A proline on the target's surface touches both the first and third helices of the 76-residue minibinder examined here. The target is the ribonuclease P protein component from Panacagrimonas, and the surrounding site mixes basic and hydrophobic side chains.

Target sequence: MTGFPRSVRLLRPAEFKRVISEGRKRRSSSFTAFEHAGQGDGAKFGITVSRKAMPRSVDRNRFKRIARESFRAAMPLPSCDVVIMAAHGARTIDRRQLATELQEYWRRLRERWPASSSS

Starting binder: PLSDDMMEDFFAEFIDWLFEFLRNHPASKEELAEARRIYLERQRDDTLAANPDASEELKQEIREFLAEMFRAFTQQ

Predicted complex (target, then binder):
């Protein structure tokens, strides 16, 4: 998977609501992740960065870019729908720390959702 | 046309409001449903007022997306 096409993005309200409401919450210092079993068509990824979390648009766009790059670099991922929500303290976290936290998040996600299992 | 970034921004602001609302006090299902309706109607009106030069097509897409968001968060 290359780039960040709409096919891997969570943009539909119903999909977003399902992940936020029914998914498992995982907290980090830079973000909260909500993760839910996917719909069988691979991993999907949504990002939310509120103005309260980051008042400046350049900072919000940087957060989104780093998060998207981390998702791309972590592929292939199991069929899991994930929403990353920036924490209010995220503006005090530098880019290296954010990238490291995201890399660790994706690594642990693969451990929770094996790509395949043999019986 | 309504951009992916605008959709994400609507979600981000709504979810941030929702979690703050729930953190500050418990609410009945009826109180939460009413508060969500009021919030999303205000978000729609404020967004349209802030974008008076947006095309009628974009304005309609904004209305439709926020309506879809309202329906999604009121279903069980």
């Amino acid at each position: 998977m290359t780039g960040f096409p709409r096919s891997v993005r969570l943009l539909r309200p119903a999909e977003f609501k399902r992940v936020i409401s029914e998914g498992r919450k995982r907290r980090s210092s830079s973000f909260t992740a909500f993760e839910h079993a996917g719909q069988g068509d691979g991993a999907k990824f949504g990002i939310t960065v509120s103005r309260k979390a980051m008042p400046r648009s350049v900072d919000r766009n940087r957060f989104k870019r780093i998060a998207r790059e981390s998702f791309r670099a972590a592929m292939p991922l199991p069929s899991c729908d994930v929403v990353i929500m920036a924490a209010h303290g995220a503006r005090t976290i530098d880019r290296r720390q954010l990238a490291t936290e995201l890399q660790e998040y994706w690594r642990r996600l693969r451990e929770r959702w094996p790509a395949s299992s043999s019986s | 046309p309504l951009s992916d970034d605008m959709m994400e921004d609507f979600f981000a602001e709504f979810i941030d409001w929702l979690f703050e609302f729930l953190r500050n006090h418990p609410a009945s299902k009826e109180e939460l449903a009413e508060a969500r309706r009021i919030y999303l109607e205000r978000q729609r009106d404020d967004t349209l007022a802030a974008n008076p030069d947006a095309s009628e097509e974009l304005k309609q897409e904004i209305r439709e997306f926020l309506a879809e968001m309202f329906r999604a968060f009121t279903q069980q």

All structures and effects on binding are computed by a model, not measured. Substitutions are in the binder, and each mutant is made from and compared with the current lead, initially the starting binder.

P1→Q/D4→P is computed to be favorable and becomes the current lead. Position 1 has no steady contact either way. In helix 1, P4 gives up the aspartate's salt bridges to target R6 and R9 but still rests against target R6 and L11. Proline may suit the start of this helix, although its effect is not isolated.

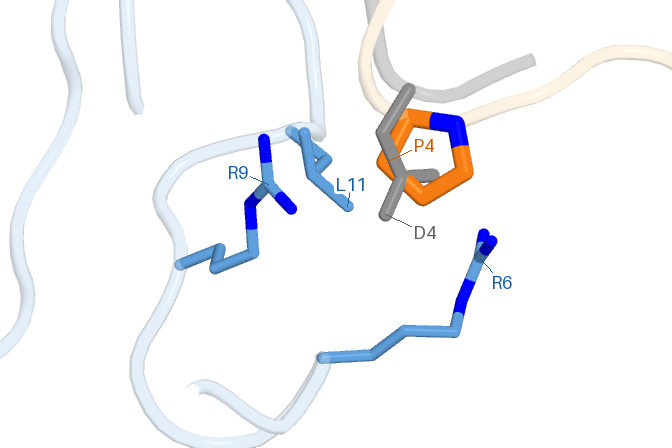
D4→P beside target R6, R9 and L11, with the old side chain gray, the new one orange and target residues blue. These views use one predicted model apiece and draw its polar contacts as dashes; the text goes by what most predictions agree on, which may be fewer bonds.

L2→F/D9→T/E20→Q/A72→S comes out behind in the prediction. New hydrogen bonds reach target R6, K52 and the A14 backbone, but T9 loses the salt bridge to target K64 and binder F19 leaves target I20. These losses may outweigh the gains.

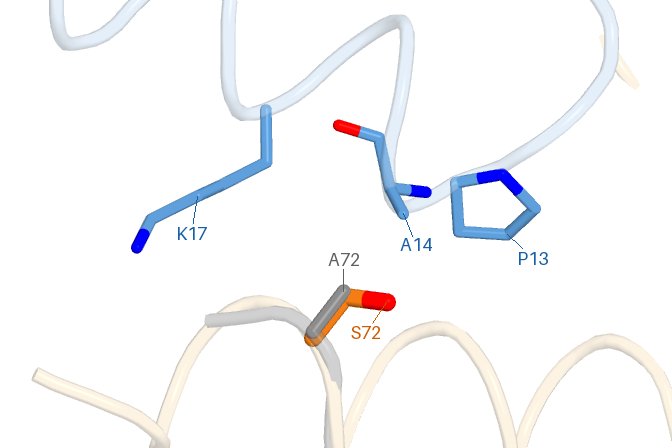
A72→S near target P13, A14 and K17.

A12→Q/D16→S is markedly inferior by the score. Alanine fits against target T48, V49 and S50, whereas glutamine keeps only T48 of these and hydrogen-bonds to target K64. S16 bonds to target T48 in place of H88. Crowding at position 12 and lost reach at 16 are both plausible causes.

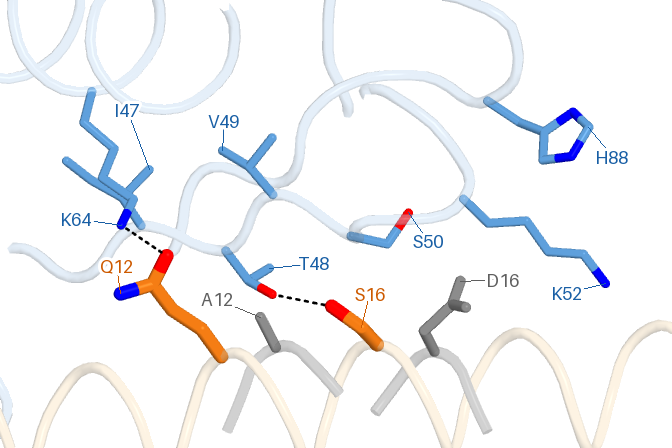
A12→Q/D16→S with target T48, V49, S50, K64 and H88.

D16→M/Q75→K leaves the prediction essentially unchanged and is not retained. Methionine still lies against target S50 and K52 but loses the hydrogen bond to H88, and position 75 lets go of target K17. Neither bond appears indispensable.

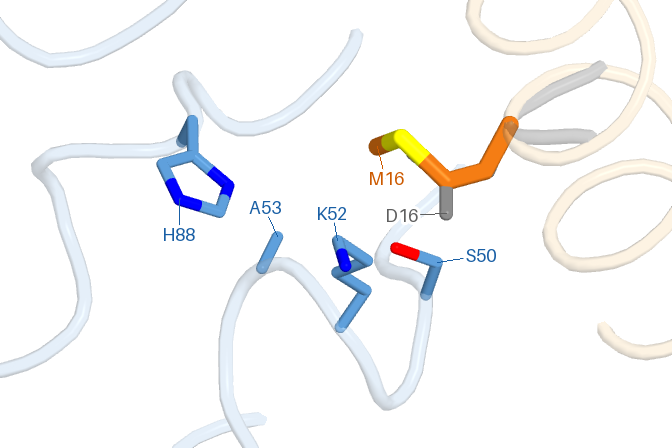
D16→M near target S50, K52 and H88.

M7→V/F11→M/L22→K/E68→Q comes out ahead in the prediction and is carried forward. V7 and Q68 preserve packing with target L11 and P13, respectively, while K22 makes no steady contact. M11 keeps target F16 but releases L11 and P13. Elsewhere, binder E8 gains a hydrogen bond to the target I47 backbone, and Q1 gains one to target R6. Slimmer side chains may let helix 1 settle differently, but no single substitution can be credited.

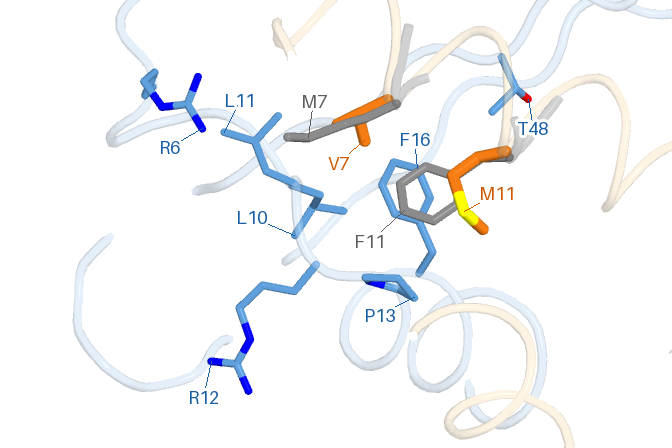
M7→V/F11→M facing target L11, P13 and F16.

L2→V/E13→D/F19→Y/F65→Y is computed to be unfavorable. Y19 loses the phenylalanine's contacts with target I20, F34 and M85, a hydrophobic patch that probably accommodates a hydroxyl poorly. D13 retains only its salt bridge to target R51, and V2 loses the backbone hydrogen bond to target R6. Y65 adds a bond to the target L11 backbone, evidently without compensating.

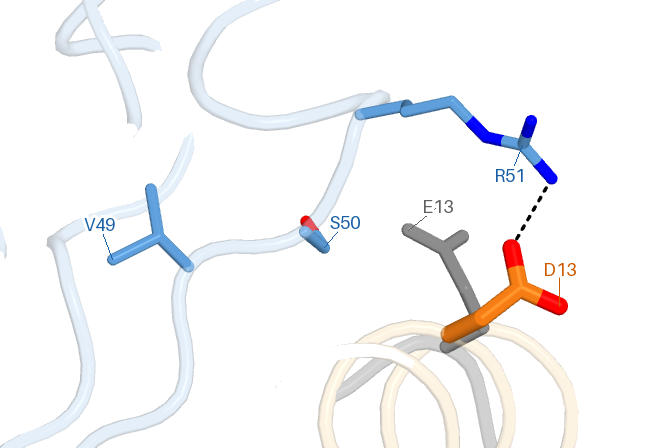
E13→D alongside target V49, S50 and R51.

D5→S/V7→A/E13→D/D16→G falls far behind in the prediction. Shortening these side chains removes salt bridges to target R9 and R68, most packing against L11 and S50, and the bond to H88. Glycine may also destabilize helix 1.

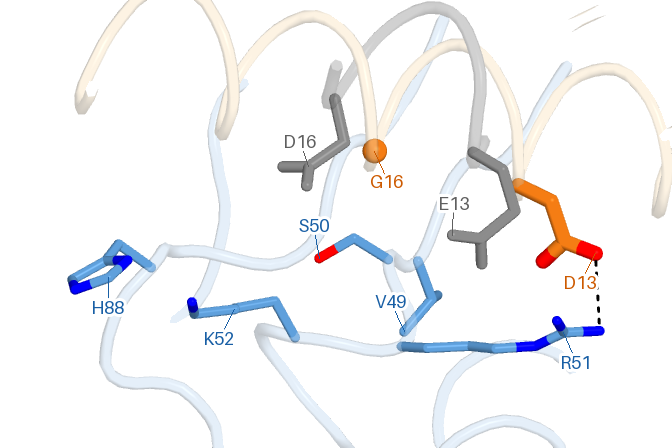
E13→D/D16→G with target S50, R51, K52 and H88.

E8→H/D16→N/Q68→G/M69→Y is computed to be strongly unfavorable. The model cannot place this mutant reliably, so its contacts are unknown. In the current lead, E8 pairs with target R9 and R68, making loss of its charge one possible cause.

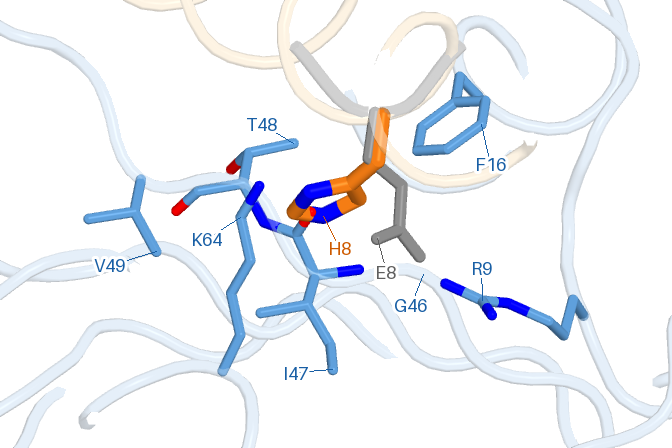
E8→H overlaid on the current lead's pose, near target R9, I47 and K64.

By the score, D16→L/Q68→F is greatly inferior. Leucine exchanges the hydrogen bond to target H88 for contact with M85, while F68 remains against target P13. Binder A12 and E13 lose packing with target V49 and S50, respectively. Since methionine is tolerated at 16, leucine's branched shape or the aromatic ring at 68 is a likelier cause than the missing bond.

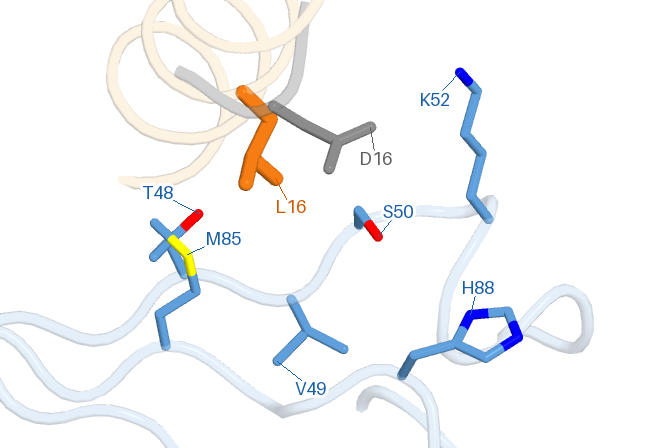
D16→L among target S50, M85 and H88.

L2→A/P4→F comes out far behind in the prediction. F4 still touches target R9 and L11, but binder positions 1, 2 and 4 all disengage from target R6, and E8 loses its bond to target I47. The original leucine and proline may help position the binder's N terminus.

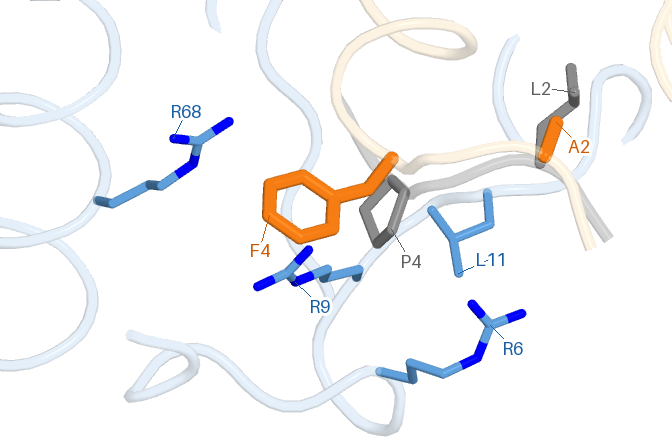
L2→A/P4→F near target R6, R9 and L11.

For A12→R/F19→K/A72→R/Q75→I, the computed effect is strongly unfavorable, and no dependable pose emerges. Long cationic side chains replace two closely packed alanines and the phenylalanine on the hydrophobic patch. Crowding and repulsion from this basic target are both plausible.

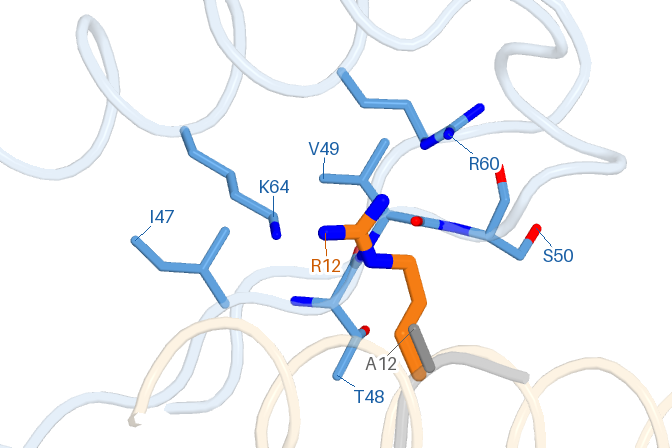
A12→R overlaid on the current lead's pose, near target T48, V49, R60 and K64.

E8→Q/Q75→D is markedly inferior by the score. Q8 hydrogen-bonds to target R9 and the L10 backbone, but lacks the glutamate's salt bridges and its bond to target I47. D75 gains a salt bridge to target K17. As glutamine and glutamate are similar in size, the result suggests that charge matters at position 8.

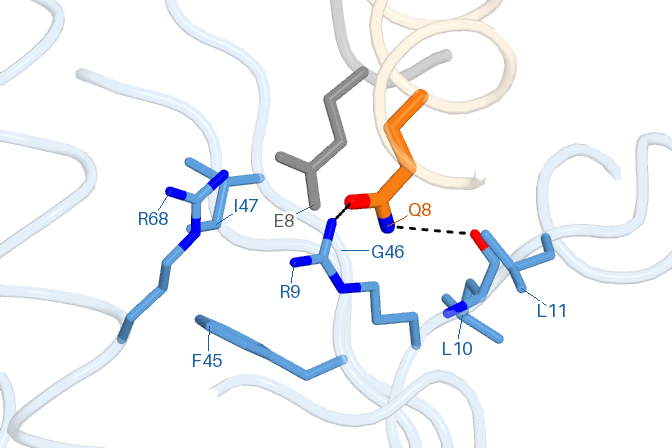
E8→Q with target R9, L10, I47 and R68.

The prediction puts E8→H/E13→A far behind. H8 lies against target F16 and G46 and bonds to the L10 backbone, leaving the target arginines, while A13 loses target S50 and R51 altogether. Removing both acids probably weakens the electrostatic match, though their shares cannot be separated.

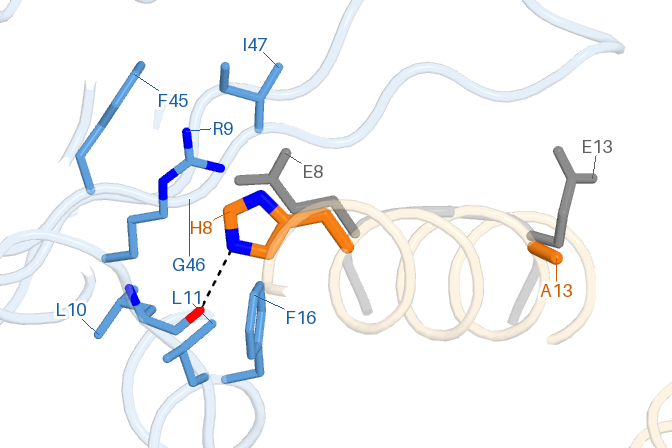
The E8→H/E13→A mutant near target R9, L10, F16 and G46.

Q1→E/E13→I/F19→D/F73→P is computed to be highly unfavorable, and the binder shifts on the target. E1 pairs with target R6, but the other substituted positions lose all steady contact. Isoleucine cannot form a salt bridge with target R51, aspartate ill suits the hydrophobic patch, and proline may disrupt helix 3.

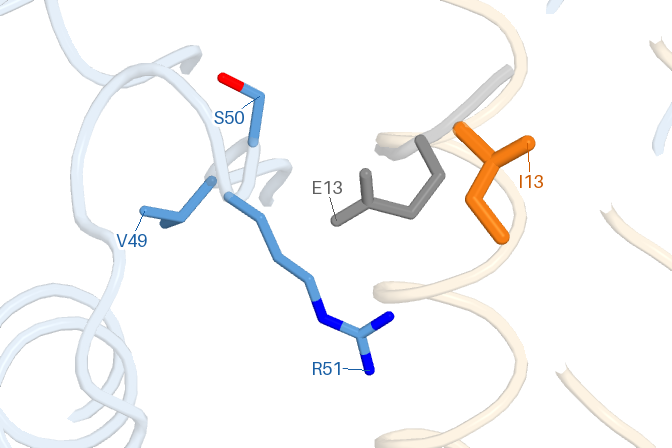
E13→I alongside target V49, S50 and R51.

D5→Q/E13→D is about level by the score and is not adopted. Q5 loses the salt bridges to target R9 and R68, while D13 keeps both the salt bridge and the backbone hydrogen bond to target R51. Binder E8 picks up target K64, perhaps in compensation. Either acid thus seems workable at 13.

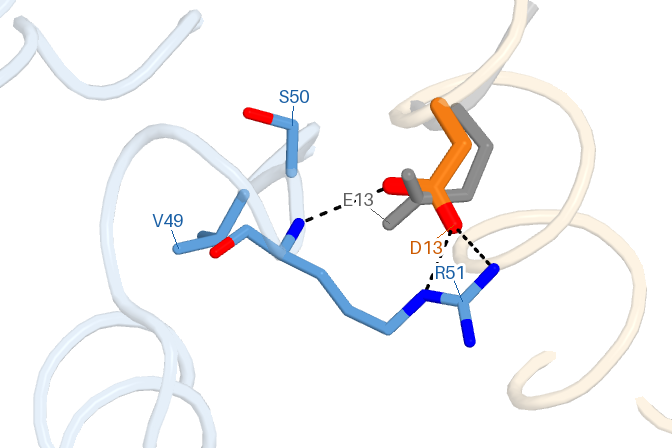
E13→D next to target S50 and R51.

L2→Y/Q68→F is far inferior by the score. Positions 1 and 2 lose their hydrogen bonds to target R6, while F68 touches target P13 as glutamine does. These modest changes do not explain the size of the drop, although both mutants carrying F68 fare poorly.

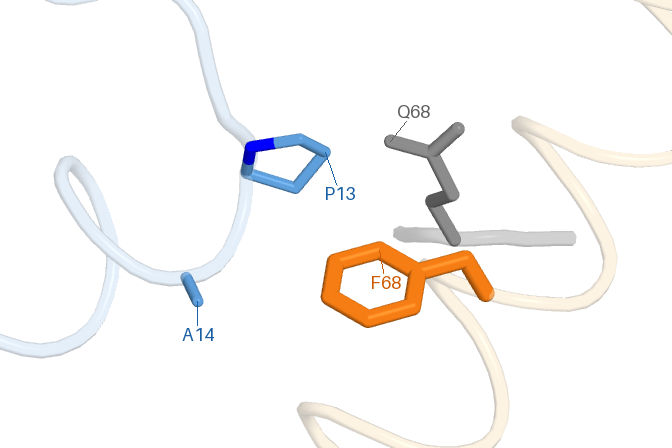
Q68→F beside target P13 and A14.

D16→E/R36→I is superior by the score and becomes the current lead. Longer by one methylene, E16 keeps the hydrogen bond to target H88, adds one to S50, and lies against S50, K52 and H88. Position 36, in helix 2, has no steady target contact before or after. Glutamate's reach is therefore the likelier explanation, though an indirect effect of I36 remains possible.

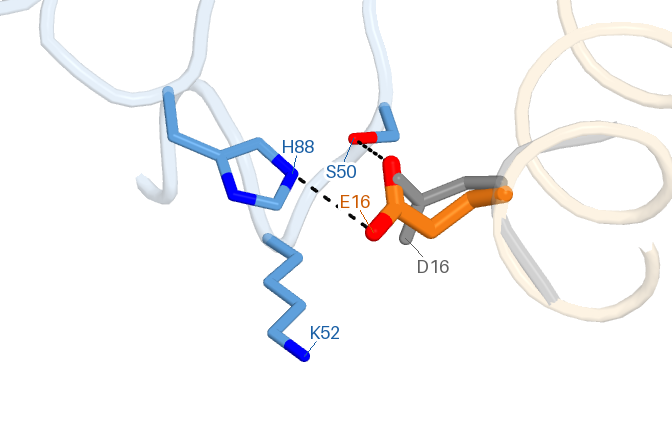
D16→E with target S50, K52 and H88.

The best design overall carries P1→Q/D4→P/M7→V/F11→M/D16→E/L22→K/R36→I/E68→Q. It comes out far ahead of the starting binder in the prediction, with a confidently modelled interface.

Final binder: QLSPDMVEDFMAEFIEWLFEFKRNHPASKEELAEAIRIYLERQRDDTLAANPDASEELKQEIREFLAQMFRAFTQQ

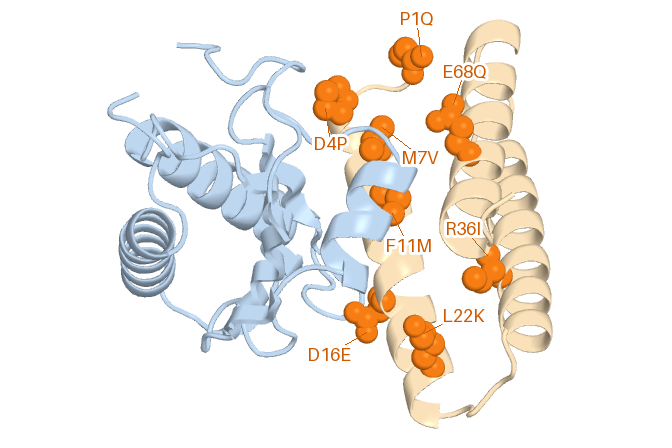
The final complex, with the target pale blue, the binder pale orange and side chains that differ from the start as orange spheres.

The predictions favor a binder whose first helix presents acids to the target's basic and polar groups. These are glutamate at 8 for target R9 and the I47 backbone, either acid at 13 for target R51, and glutamate at 16 for target S50 and H88. Binder D9 pairs with target K64, while the charge at 5 appears more dispensable.

The favored packing uses binder L2 and P4 near target R6, valine at 7 on target L11, methionine at 11 on target F16, a small alanine at 12 against target T48 and V49, and phenylalanine at 19 on target I20, F34 and M85. In helix 3, binder F65, Q68, M69 and A72 surround target P13.

Because every mutant combines substitutions, the cautions are inferences. The predictions argue against neutralizing position 8 or 13, enlarging 12, placing polar or charged groups at 19, replacing L2 or P4, putting phenylalanine at 68, and introducing glycine or proline into the body of a contacting helix.